A nanobody against a Kangiella AMP-binding enzyme family protein

The surface this nanobody covered was mostly loops, with a short stretch of helix, and it offered several phenylalanines among aliphatic and polar residues. It belonged to an AMP-binding enzyme family protein from Kangiella, of which our sequence may be a single domain.

Target: MNFPEIISQNVNDHQLELELLINPELDAFAGHFDQFPIIPGVVQISWALHFFSSLLANQSEASSTRQVSSIKTLKFQHVITPNSRVKLDLSFDDSKQMLAFRFYNSQHQYSSGKILLTHDESQS

Starting nanobody: EVQLVESGGGLVQPGRSLTLSCAASGFTFSNYMRGWYRQAPGKQRELVAAIFDGTGGYADSVKGRFTISRDNAKNSIYLQMNSLRPEDTALYYCAAIDRLYFRASYWGQGTQVTVSS

Every structure and binding outcome in this ranked series of variants came from computation, not experiment. Numbering runs sequentially along each chain, without an antibody scheme.

At the start, the nanobody's CDR3 lay against target Phe33, Gly41, Val42 and Phe76, while CDR2 reached from target Phe36 to His78 and Val79. Each mutant was built on, and compared with, the best design so far, initially the starting nanobody.

The first mutant, Leu100Arg in CDR3, was predicted to diminish binding. The leucine had rested against target Gly41, Val42 and Phe76, with backbone hydrogen bonds to the first two. With arginine, the nanobody could not be placed reliably, perhaps because a long, charged side chain suited this nonpolar spot poorly.

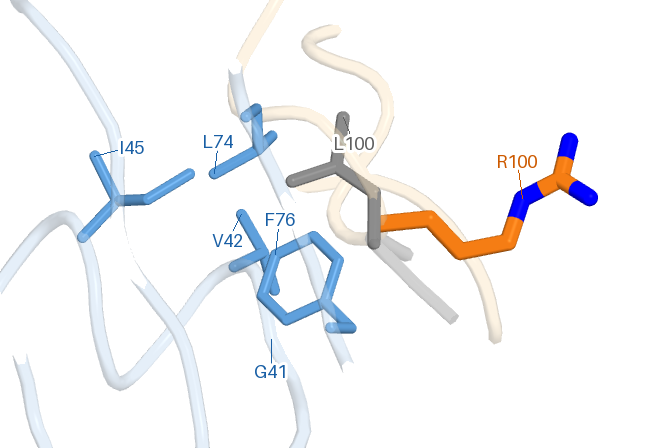
Leu100Arg near target Gly41, Val42 and Phe76, with the old side chain gray, the new one orange and target residues blue. Each close-up shows one of several predicted models, with close polar atoms joined by dashes; only those that persist from model to model count as bonds in the text.

With Asp53Asn in CDR2, the modelled interface deteriorated. The aspartate had touched target His78 and hydrogen-bonded to the backbone of Val79. Asparagine, similar in shape but neutral, gave no dependable complex, suggesting that the charge mattered.

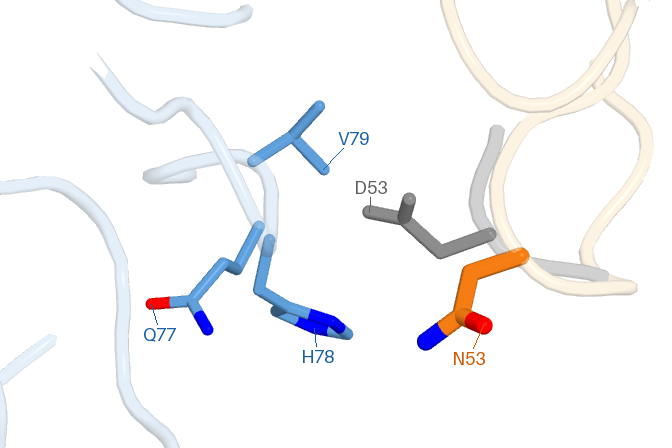
Asp53Asn, overlaid on the earlier pose, beside target Gln77, His78 and Val79.

Predicted affinity decreased with Tyr58Trp, also in CDR2. The tyrosine had only grazed target Gln35 and Phe36, and the mutant's placement was uncertain, so the contacts did not explain the loss.

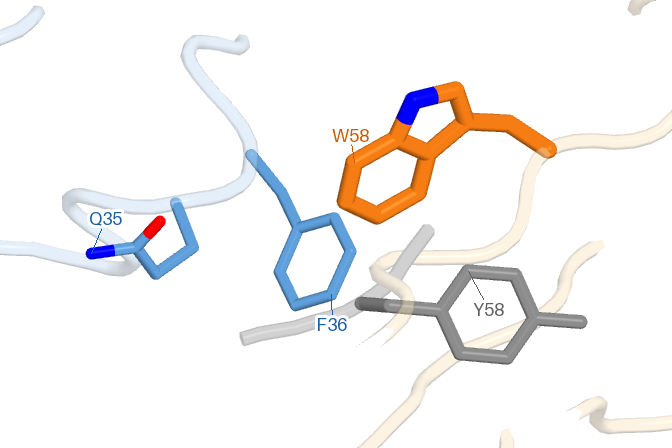
Tyr58Trp, overlaid on the earlier pose, with target Gln35 and Phe36.

Next came Tyr101Ala in CDR3, and the modelled interface deteriorated. The ring had leaned on target Val42. Alanine presumably could not cover that nonpolar side chain, and no convincing arrangement emerged.

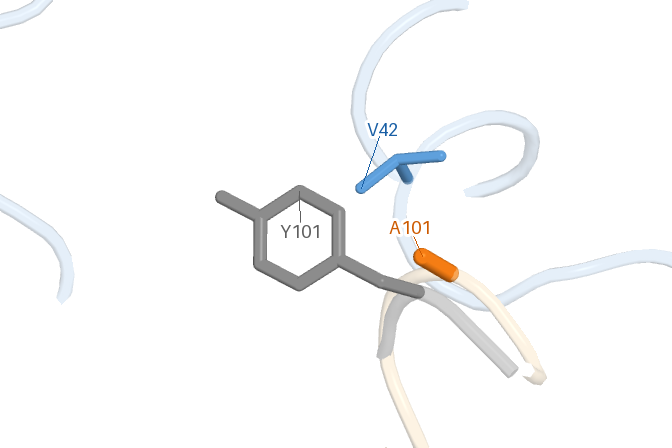
Tyr101Ala beside target Val42.

Asp53Trp was predicted to diminish binding. A large neutral ring replaced the small acid beside target His78 and Val79, leaving the complex poorly defined. Either bulk or lost charge could have been responsible.

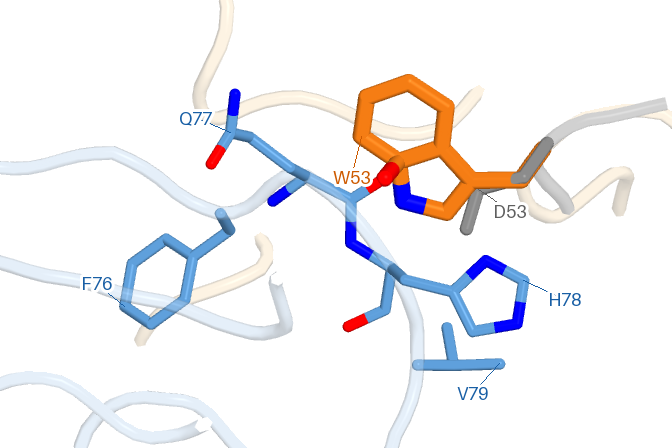
Asp53Trp with target Phe76, Gln77, His78 and Val79.

For Gly57Val in CDR2, predicted affinity decreased. Glycine had scarcely met target Phe36, and the valine mutant had no reliable placement. A branched side chain may have restricted the loop, though the contacts offered no explanation.

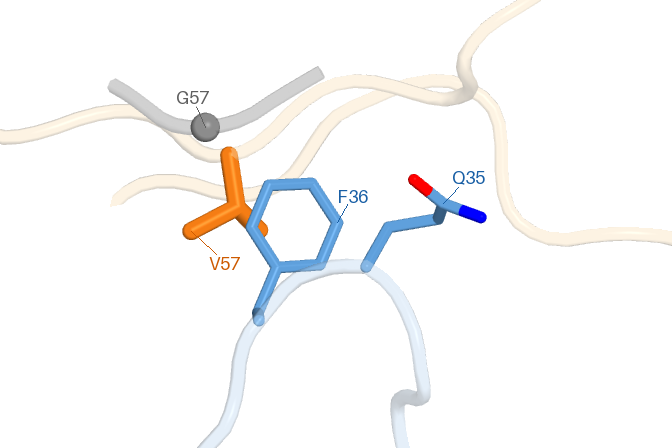
Gly57Val, overlaid on the earlier pose, near target Gln35 and Phe36.

The modelled interface deteriorated with Leu100Ala. Alanine could in principle make the same backbone bonds to target Gly41 and Val42, yet it yielded no trustworthy complex. Leucine's nonpolar fit against target Val42 and Phe76 therefore seemed important.

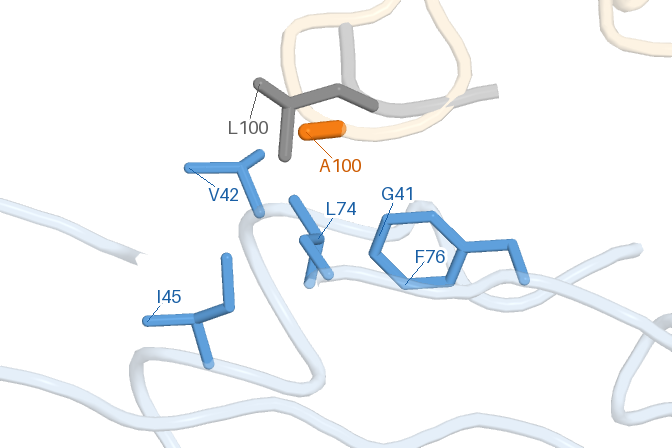
Leu100Ala among target Gly41, Val42, Ile45, Leu74 and Phe76.

Ala59Gln in CDR2 left predicted affinity about the same. Alanine had brushed target Gln35 and Phe36, whereas glutamine settled against Gln35. Meanwhile, binder Phe52 lost its packing on target Phe36, and binder Asp53 let go of target His78 and Val79. The gain and losses may have cancelled, and the change was not kept.

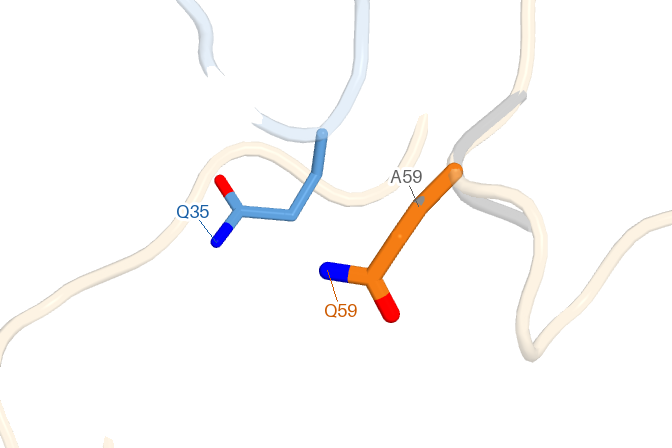
Ala59Gln beside target Gln35, with the old binder overlaid on the new pose.

With Asp53Gln, predicted affinity decreased. Glutamine can form hydrogen bonds, but it is longer than aspartate and uncharged, and no dependable contacts replaced those with target His78 and Val79.

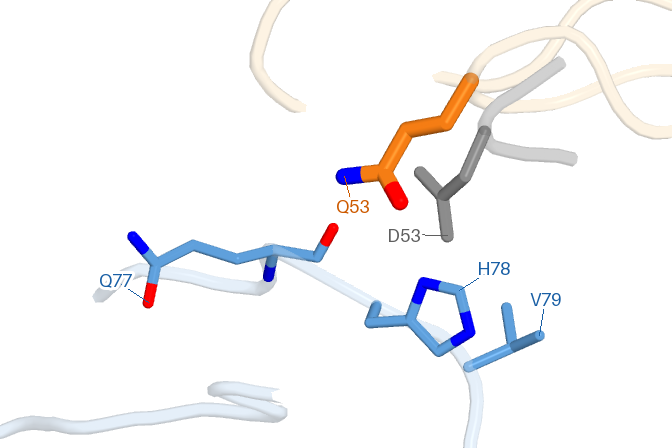
Asp53Gln, overlaid on the earlier pose, near target Gln77, His78 and Val79.

Leu100His was predicted to diminish binding. The packing on target Gly41, Val42 and Phe76 gave way to an uncertain complex. Like arginine and alanine, the flat, polar ring apparently could not reproduce leucine's fit.

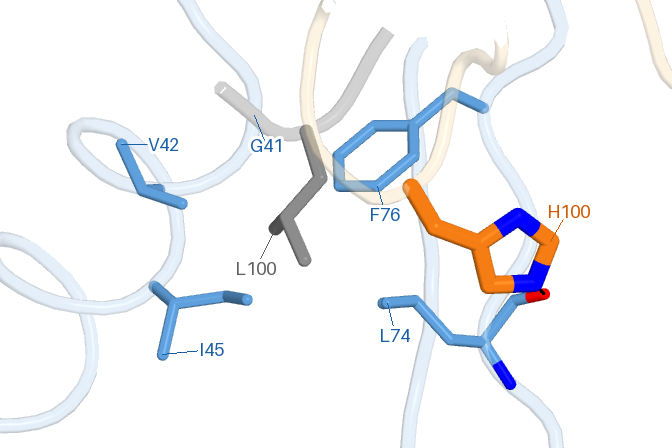
Leu100His facing target Gly41, Val42 and Phe76.

In the Asp53Ser mutant, the modelled interface deteriorated. Serine gave no secure placement beside target His78 and Val79, so excess bulk could not be the whole story here. All four replacements had removed the negative charge, a plausible common cause.

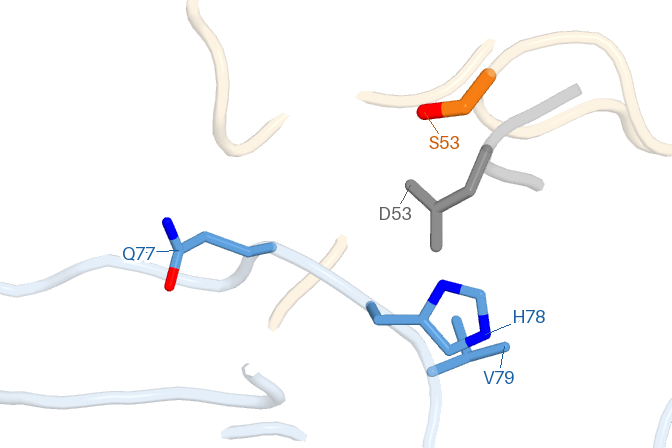
Asp53Ser, overlaid on the earlier pose, with target Gln77, His78 and Val79.

Ile97Lys, in CDR3, decreased predicted affinity. Isoleucine had sat against the ring of target Phe33, where burying a charge would probably be costly, and the lysine mutant found no clear way to sit on the target.

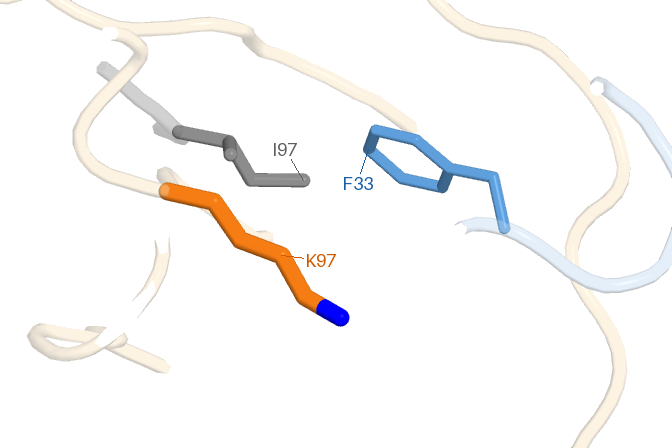
Ile97Lys beside target Phe33.

Ile97Gln was predicted to diminish binding as well. This neutral but polar replacement also left the complex uncertain, suggesting that target Phe33 preferred a nonpolar partner. The starting nanobody remained the best design so far.

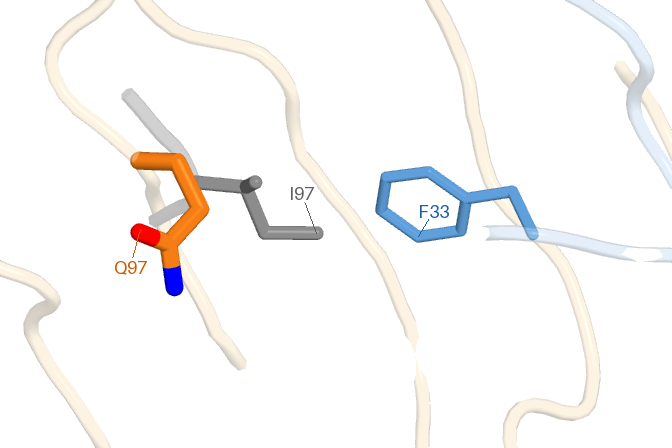
Ile97Gln, overlaid on the earlier pose, next to target Phe33.

The next mutant combined Phe52Asn and Gly57Arg in CDR2, and the modelled interface improved. Phenylalanine had contacted target Phe36, Ile38 and Val79, of which asparagine kept only Val79. Arginine lay against target Phe36, which glycine had hardly reached, while binder Asp53 lost its packing on target His78 and its bond to Val79. These contacts did not clearly explain the gain, and neither change could take the credit alone. Both were carried forward.

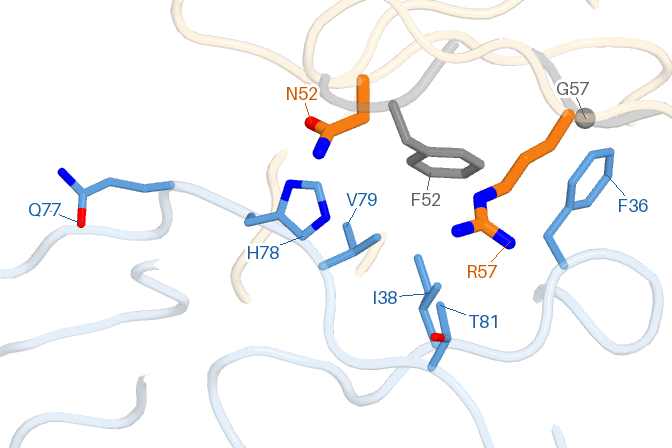
Phe52Asn and Gly57Arg with target Phe36, Ile38, His78 and Val79.

Phe102Leu in CDR3 was predicted to boost binding greatly. Phenylalanine had touched target Phe33, Ile38, Ile39 and Pro40, and leucine retained all but Ile39. Elsewhere, binder Asn52 gained a hydrogen bond to the backbone of target Gln77. The smaller, still nonpolar side chain may have let the nanobody seat itself more comfortably. This became the best design so far.

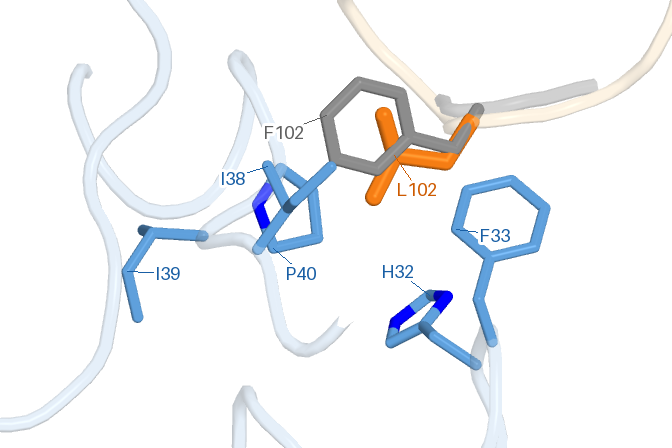
Phe102Leu among target His32, Phe33, Ile38, Ile39 and Pro40.

Together, Arg57Asn and Arg99Leu left the modelled interface about as good as before. Asparagine maintained the contact with target Phe36. Leucine preserved the backbone bond to target Gly41 and the packing against Phe76, but lost arginine's hydrogen bond to the Phe76 backbone. Binder Leu102 also reached target His32. Neither arginine seemed essential, although opposing effects could have cancelled, and the pair was not kept.

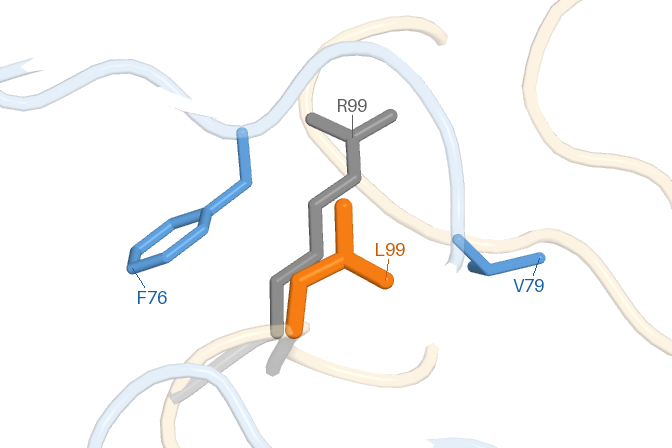
Arg99Leu with target Phe76 and Val79.

With Arg57Gly, which restored the starting residue, predicted affinity increased greatly. Arginine's packing on target Phe36 gave way to glancing contacts with Phe36, His78 and Val79. Binder Asn52 traded its bond to target Gln77 and its contact with Val79 for packing against Phe76 and Gln77. Binder Asp53 exchanged a hydrogen bond to target His78 for a backbone-to-backbone bond with Phe76. Glycine's flexibility may have let CDR2 settle along this target loop, and the change was kept.

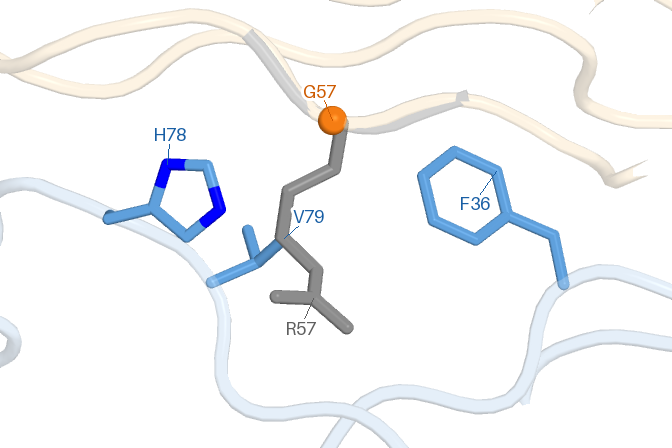
Arg57Gly near target Phe36, His78 and Val79, with the old binder overlaid on the new pose.

That mutant was the best overall, with a confidently modelled interface and far higher predicted affinity than the start. It differed only by Phe52Asn and Phe102Leu, and the former was never tested alone.

Final nanobody: EVQLVESGGGLVQPGRSLTLSCAASGFTFSNYMRGWYRQAPGKQRELVAAINDGTGGYADSVKGRFTISRDNAKNSIYLQMNSLRPEDTALYYCAAIDRLYLRASYWGQGTQVTVSS

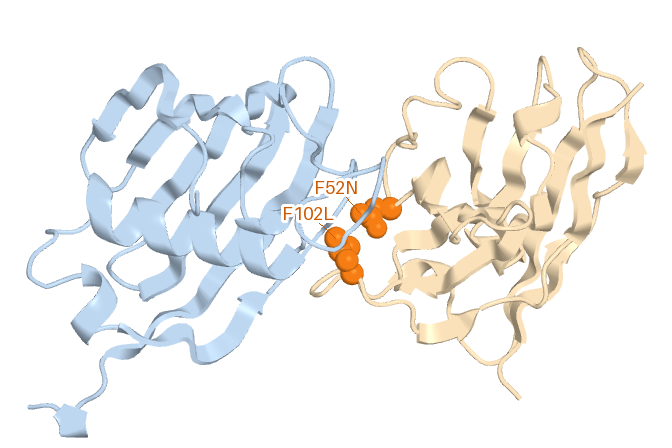
The whole final complex, with the target pale blue, the binder pale orange and the side chains from Phe52Asn and Phe102Leu as orange spheres.

So what did this target want? The predictions favored hydrophobic packing from CDR3: Ile97 on target Phe33, Leu100 on target Val42 and Phe76, Tyr101 on target Val42, and leucine over phenylalanine at position 102, against target Phe33, Ile38 and Pro40. Backbone bonds from binder positions 99 and 100 held the target helix. Binder Met33, Leu47 and Ala50 extended the nonpolar cover but were never varied.

In CDR2, the predictions favored aspartate at 53, at least in the starting design, and glycine at 57. The best model laid binder Asn52 through Thr55 along target Phe76 to His78, with hydrogen bonds largely from the backbone. The things to avoid, by these predictions, were polar or charged residues at binder positions 97 and 100, alanine at 100 or 101, neutral replacements at 53, valine or arginine at 57, and tryptophan at 58.